Tuning a nanobody against a Bacillales PC4 domain protein

The target was a transcriptional coactivator p15 (PC4) C-terminal domain-containing protein from Bacillales, possibly just one domain of it: MEQLLKEMLSPSNQYKVQIIKRKDGLYTTEVYMWQEDSGYEYWSPIKKGLTLIETEESAVILAIEHLREYSGEIINL

The starting binder was this nanobody: EVQLVESGGGLVQAGGSLRLSCAASGFTFDDDLMGWYRQAPGKQRVVVASIWYFDNLGYSNSVKGRFTISRDNAKNTVYLQMNSLKPEDTAVYYCAKGSDYPNFPEEKSYDYWGQGTQVTVSS

A model of the two together, with the target as the first chain:
């Protein structure tokens, strides 16, 4: 069973990253952007591809880098 | 093979509450885009709420704050809790299962649809 470990929002609250522990014991990240479209609001996945990470510590570091990269925002964590 | 069966519709007074359920079978429930749509008489079917992987939620502005989508992966079931119901919420409500990114969240992103359940809100 996969497990959501942590979710971090960008300063504008327009982007977020989730850190997920996979069934195989590895970790991955997923990045989302807040969208509004014709009266509908939702989190849209925007990261392409699968990233596999061996440790939770490294996953947190990579999640911050992904949040910074996709949002273009200054991430002070 | 994929089957979606809605239940929980009915007649309710304005201001009341209903909980819709969508029992799903024929697929792995933990990654899929699931959604609730509704079709009022004489209108096109429109999105109400969606849930994606680890509770990434979406809502139409007309129901935000009143309706809550959720799921129970152990039961392969998606729910729509509808509170503070209004006569304009009267519609047939459909559960839908979508394919993965990248067509999310347009209606064409949903490959499978339930039969629908009628919700009628009287004034």

The site lay mostly on the target's strands. The binder's CDR2 and nearby framework ran alongside target Gly39 to Glu41, while CDR3 rested on target Tyr40 and Tyr42. CDR2 also reached across to target Leu4, Gln18, Ile20 and Tyr32. Numbering is sequential along each chain, without an antibody scheme. All structures and binding outcomes here were computational estimates, and none was measured.

1. S50G/P105L changed binder Ser50, which hydrogen-bonded to target Tyr40, and binder Pro105, which lay against target Tyr40 and Tyr42. The variant underperformed the starting design in silico. No reliable pose emerged, leaving each change's share unclear.

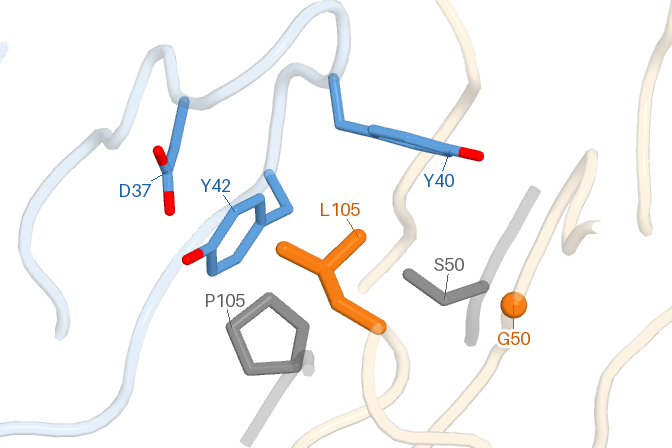
P105L and S50G by target Asp37, Tyr40 and Tyr42, with old side chains gray, new ones orange and target residues blue. Throughout, dashed lines are the polar contacts of just the one model drawn; the text goes by what most predictions agree on, which may be fewer bonds.

2. S50Y alone replaced the serine bonded to target Tyr40. It underperformed heavily in silico and could not be placed with confidence, perhaps because the ring crowded that spot.

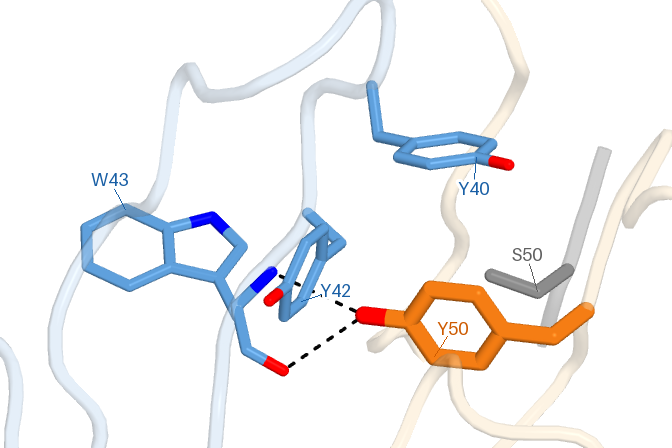
S50Y by target Tyr40, Tyr42 and Trp43.

3. S50T/Y101F altered the same serine and binder Tyr101, which grazed target Pro45. In silico, it roughly matched the start, which remained the running best. Thr50 kept the bonds to target Tyr40, suggesting that a small hydroxyl side chain fitted, and Phe101 met target Tyr42, Ser44 and Pro45.

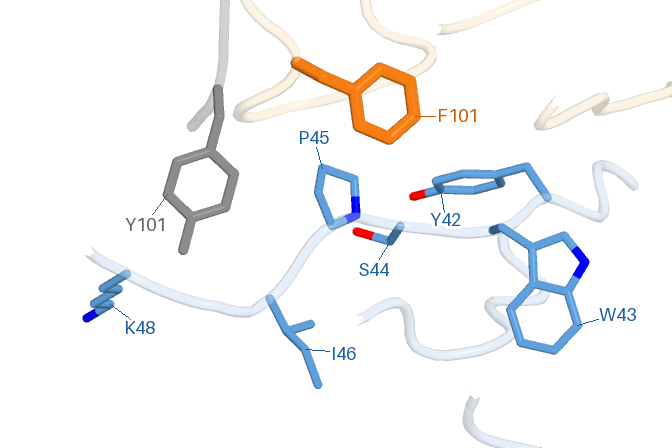
Y101F by target Tyr42, Ser44 and Pro45.

4. L57T/G58A changed binder Leu57, loosely touching target Trp34 and Glu41 to Trp43, and binder Gly58, which made a backbone hydrogen bond to target Tyr40. The pair underperformed by a wide margin in silico. There was no dependable pose to explain why.

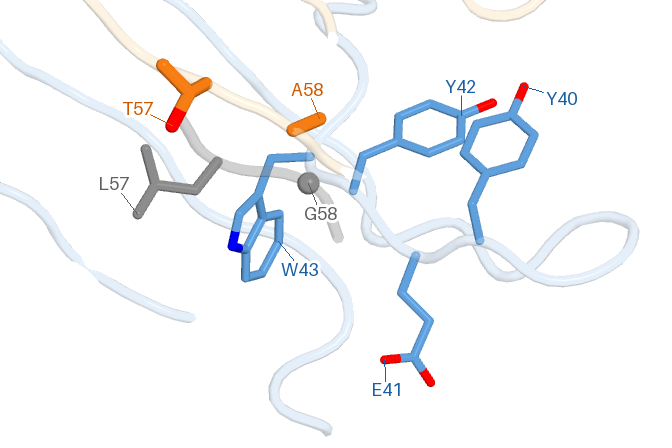
G58A and L57T by target Tyr40 to Trp43.

5. S50Y/Y53M/Y59M/F104Y changed residues contacting, respectively, target Tyr40; Glu2, Ile20 and Glu30; the Glu41 backbone; and Tyr42. It underperformed in silico. Tyr50 now leaned on target Tyr42, Met53 only brushed target Glu2, and binder Gly58 lost its bond to target Tyr40. New backbone bonds to target Trp43 apparently did not compensate.

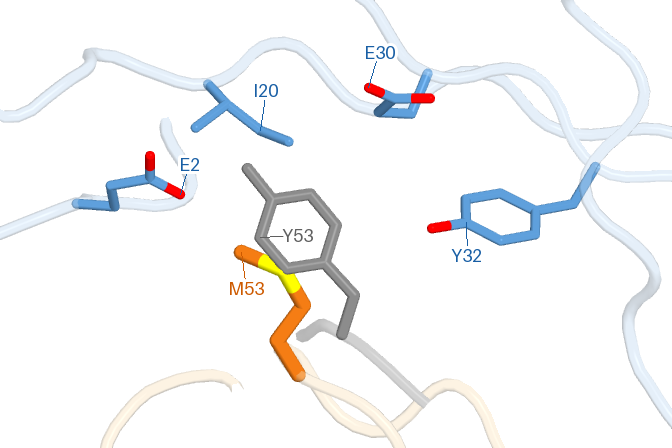
Y53M by target Glu2, Ile20, Glu30 and Tyr32.

6. Y59L/P105L replaced binder Tyr59, paired backbone to backbone with target Glu41, and the proline against target Tyr40 and Tyr42. It outperformed the start in silico and became the running best. Leu59 kept the pairing, while binder Leu105, Val47 and Ser60 engaged target Tyr40. That rearrangement may have helped, even though binder Ser50 lost its hydrogen bonds.

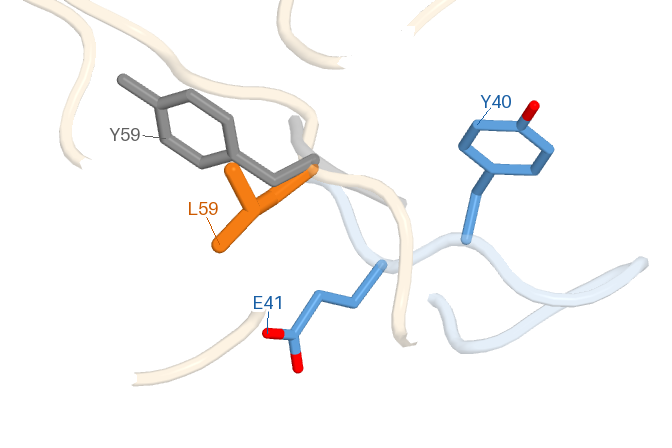
Y59L by target Tyr40 and Glu41.

7. G58A/L59F changed binder Gly58, now only skimming target Glu41 and Tyr42, and the leucine paired with target Glu41. In silico, it underperformed the running best. The pairing survived and Ala58 pressed against target Tyr42, so lost contacts did not explain the result.

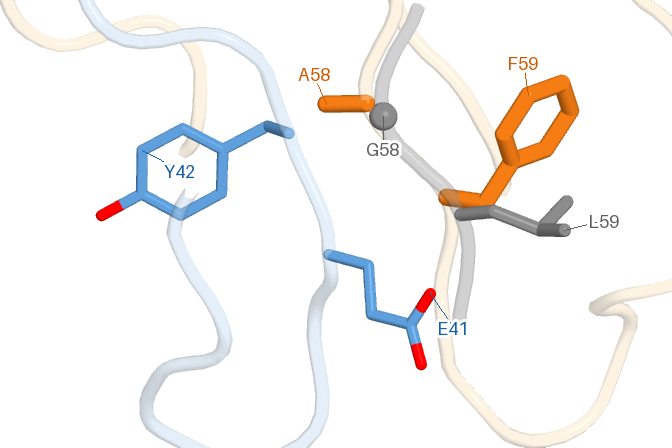
L59F and G58A by target Glu41 and Tyr42.

8. W52Y/Y53N/L59Y/F104P restored binder Tyr59 opposite target Glu41 and replaced three aromatics. Trp52 had grazed target Tyr42 and Trp43, Tyr53 had contacted target Glu2 and Ile20, and Phe104 had covered target Tyr40 and Tyr42. The variant outperformed in silico and was carried forward. Tyr52 met target Tyr32 and hydrogen-bonded to target Lys48, Asn53 bonded to target Glu30 and Tyr32, and Pro104 kept both tyrosine contacts. Binder Ser50 and Gly58 regained their bonds to target Tyr40, so the smaller residues may have seated better together.

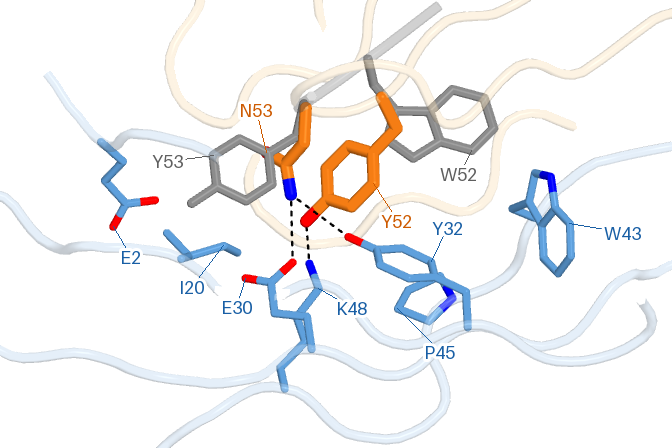
Y53N and W52Y by target Glu30, Tyr32 and Lys48.

9. T28F/Y52I/N53L/L57W changed binder Thr28, which had no stable contact, both new partners of target Tyr32, and the leucine near target Trp34. It ran about level in silico and was not kept. Ile52 touched target Pro45, while Trp57 packed against target Trp34 and paired with the target Trp43 backbone, possibly offsetting the hydrogen bonds lost at binder positions 52 and 53.

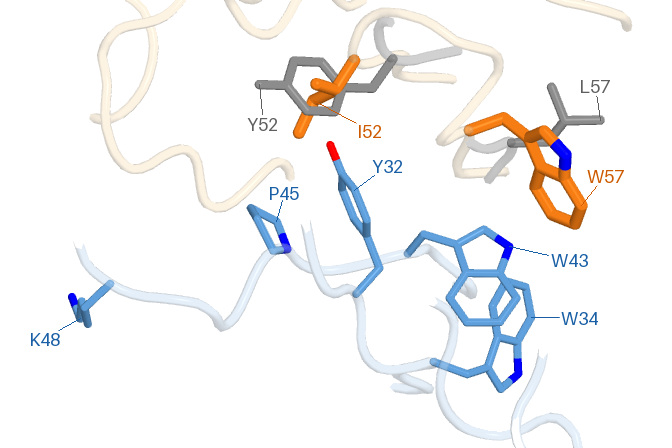
L57W and Y52I by target Tyr32, Trp34, Trp43 and Pro45.

10. L105S shortened a side chain lying against target Asp37 and Tyr40. Performance in silico was about unchanged, and the leucine stayed. Ser105 still reached target Tyr40, suggesting that hydrophobic bulk was dispensable here.

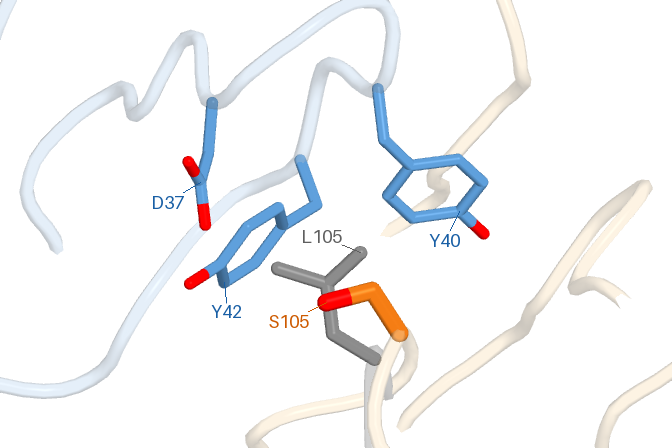
L105S by target Asp37, Tyr40 and Tyr42.

11. Y52F/G58A/S99D/P104F altered the tyrosine bonded to target Lys48, the glycine bonded to target Tyr40, a serine without lasting contacts, and the proline on target Tyr40 and Tyr42. It underperformed severely in silico. Phe52 only skimmed target Tyr32, Ala58 and Phe104 rested on target Tyr42, and binder Ser50 lost its bonds. A looser hold on target Tyr40 was one plausible cause.

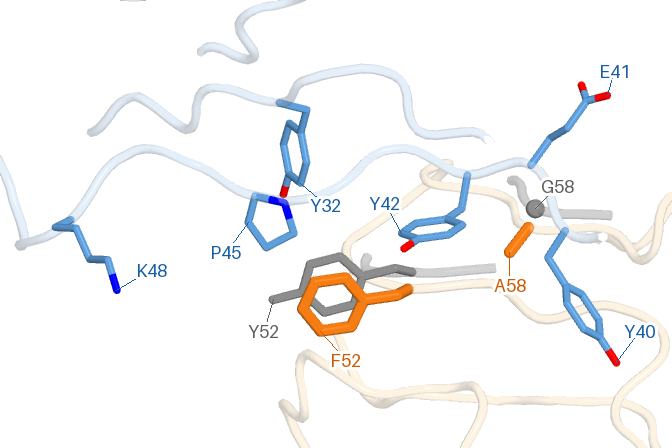
Y52F and G58A by target Tyr32, Tyr40, Tyr42 and Lys48.

12. N56S replaced an asparagine that hydrogen-bonded to target Lys16, Gln18 and Tyr32. In silico, this single change greatly underperformed the running best. Ser56 made none of those bonds and merely brushed target Trp43. Serine was probably too short to replace an amide that can donate and accept hydrogen bonds across several partners.

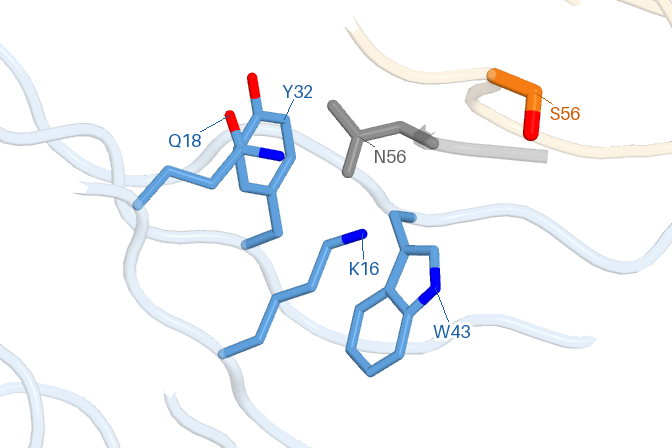
N56S by target Lys16, Gln18, Tyr32 and Trp43.

13. Y59L/P104F changed the backbone partner of target Glu41 and the proline on target Tyr40 and Tyr42. The variant underperformed sharply in silico. Leu59 stayed paired, but binder Phe104 missed target Tyr40, and binder Ser50 and Tyr52 lost their hydrogen bonds, suggesting a shifted interface.

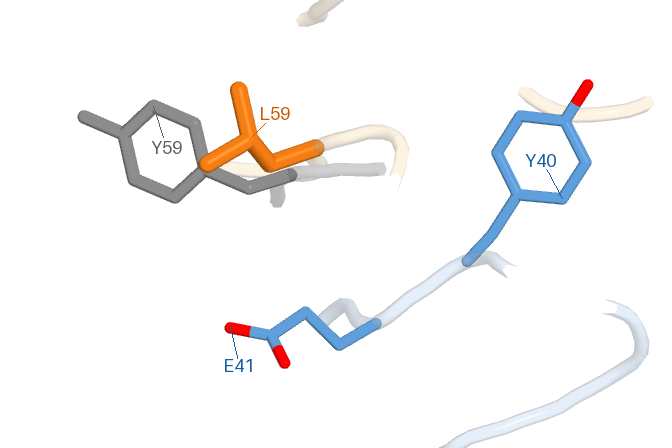
Y59L by target Tyr40 and Glu41.

14. P104F alone replaced that proline against target Tyr40 and Tyr42. It underperformed in silico. Phe104 touched both rings, but other binder residues lost contacts with target Glu30, Pro45 and Lys48, perhaps because proline had set the loop's shape. The milder drop implied that Y59L had added to the previous variant's loss.

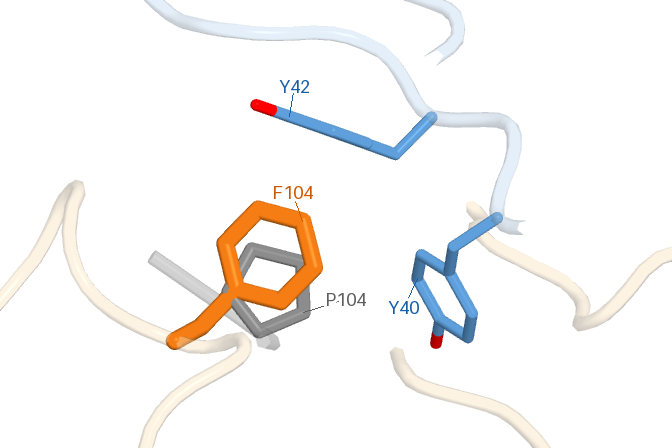
P104F by target Tyr40 and Tyr42.

15. D30G/S50P/F54Q/G58A changed an aspartate grazing target Met1, both residues bonded to target Tyr40, and binder Phe54, nestled among target Glu2, Gln3, Leu4 and Ile20. It underperformed heavily in silico, with no trustworthy pose. Proline in a strand or the loss of aromatic packing could have contributed, but neither was isolated.

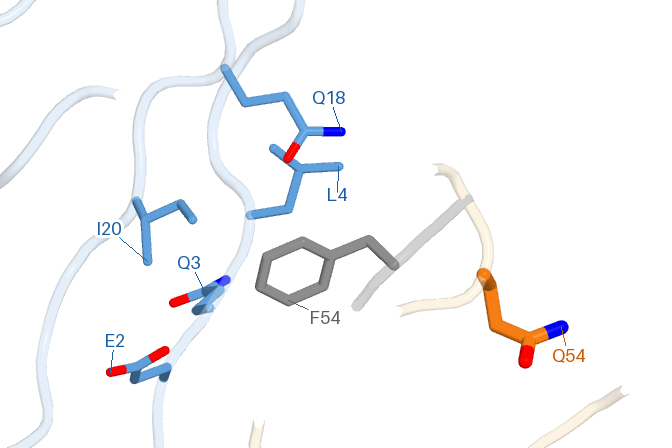
F54Q by target Glu2, Gln3, Leu4, Gln18 and Ile20.

16. F29L changed a CDR1 residue with no consistent target contact. It outperformed in silico and became the running best. Leu29 also stayed off the target, and binder Tyr52 and Asn53 lost their bonds to target Lys48 and Glu30. The contacts did not explain the gain, which may have come from packing within the nanobody.

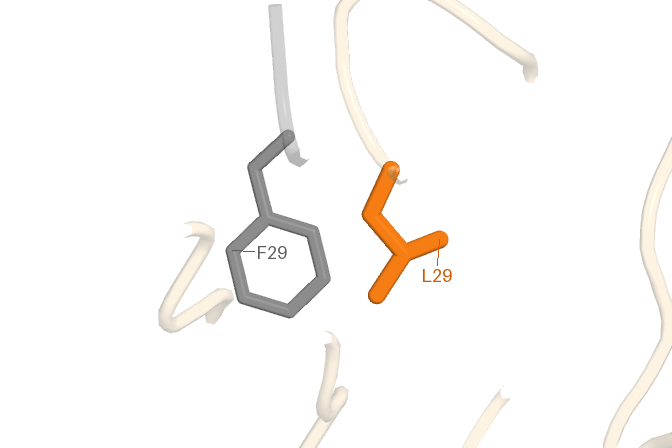
F29L, with no target residue close enough to draw.

17. P104F, on this new background, again replaced the proline touching target Tyr40 and Tyr42. The result underperformed in silico. Phe104 reached only target Tyr42, and binder Ser60 and Leu105 each lost packing, consistent with proline organizing its surroundings.

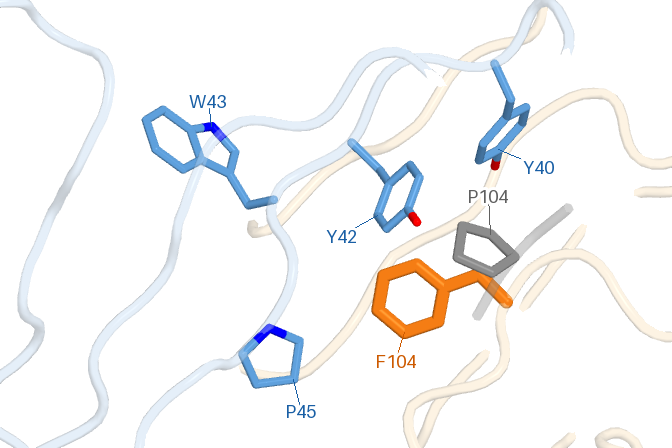
P104F by target Tyr40, Tyr42, Trp43 and Pro45.

18. D31N/F54Y/N56D/N103S changed an aspartate near the like-charged target Glu2, the phenylalanine by target Leu4 and Ile20, the asparagine bonded to target Lys16, Gln18 and Tyr32, and another grazing target Tyr42. In silico, it underperformed by a large margin. Asn31 bonded to target Glu2, and Asp56 formed a salt bridge with target Lys16 but sat near target Glu7. That repulsion, or binder Tyr54 losing target Glu2, Gln18 and Ile20, may have outweighed the gains.

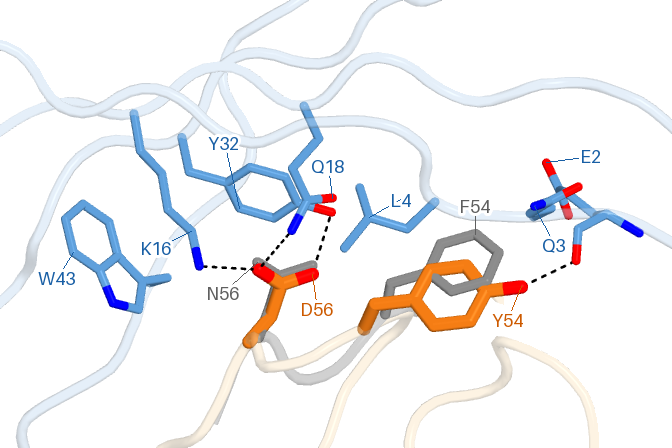
F54Y and N56D by target Leu4, Lys16, Gln18 and Tyr32.

19. Y52V/N56W replaced the ring against target Tyr32 and Pro45 and the amide bonded to target Lys16, Gln18 and Tyr32. It underperformed severely in silico and gave no reliable pose. Tryptophan probably suited that polar spot poorly, though the valine may also have mattered.

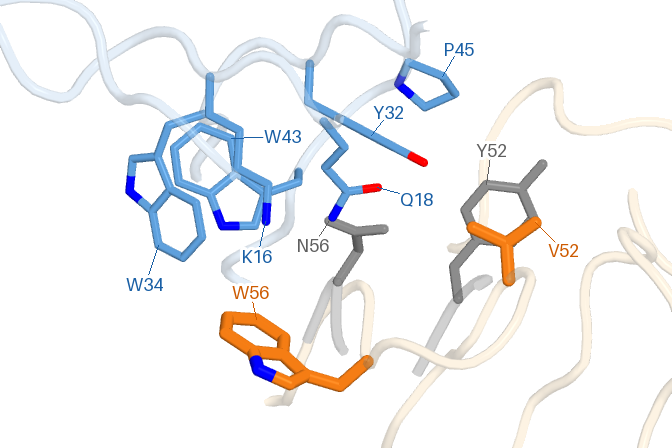
N56W and Y52V by target Lys16, Gln18, Tyr32 and Pro45.

The overall best was variant 16, which carried F29L/W52Y/Y53N/F104P/P105L and far outperformed the start in silico, with a confidently predicted interface: EVQLVESGGGLVQAGGSLRLSCAASGFTLDDDLMGWYRQAPGKQRVVVASIYNFDNLGYSNSVKGRFTISRDNAKNTVYLQMNSLKPEDTAVYYCAKGSDYPNPLEEKSYDYWGQGTQVTVSS

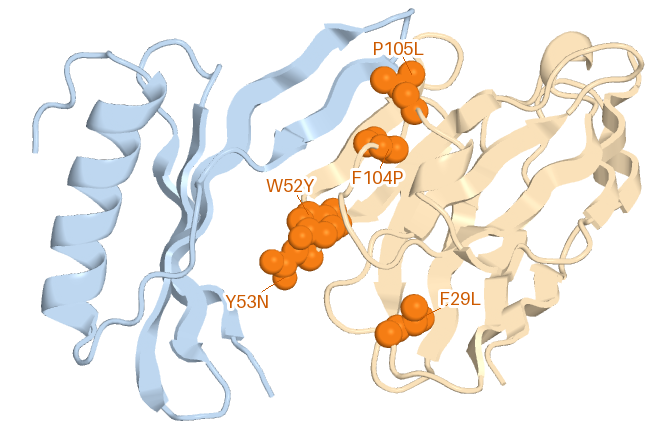
The final complex, with the target pale blue, the binder pale orange and side chains that differ from the start as orange spheres.

The predictions favored a binder that paired its backbone with target Gly39 and Glu41, through positions 61 and 59, with binder Lys64 forming a salt bridge to that glutamate. Around target Tyr40 and Tyr42, they favored compact binder residues: serine or threonine at 50, glycine at 58 and proline at 104, with either leucine or serine at 105. Across the sheet, they favored binder Asn56 for the polar cluster of target Lys16, Gln18 and Tyr32. The best model also placed binder Phe54 on target Leu4 and Ile20 and binder Tyr52 on target Tyr32 and Pro45, though neither position was varied alone. Away from the interface, binder Leu29 was preferred to phenylalanine.

The clearest predicted choices to avoid were tyrosine at binder position 50, serine at 56 and phenylalanine at 104. Every variant that replaced Asn56 or carried Ala58 underperformed in silico, although the alanine always came with other changes.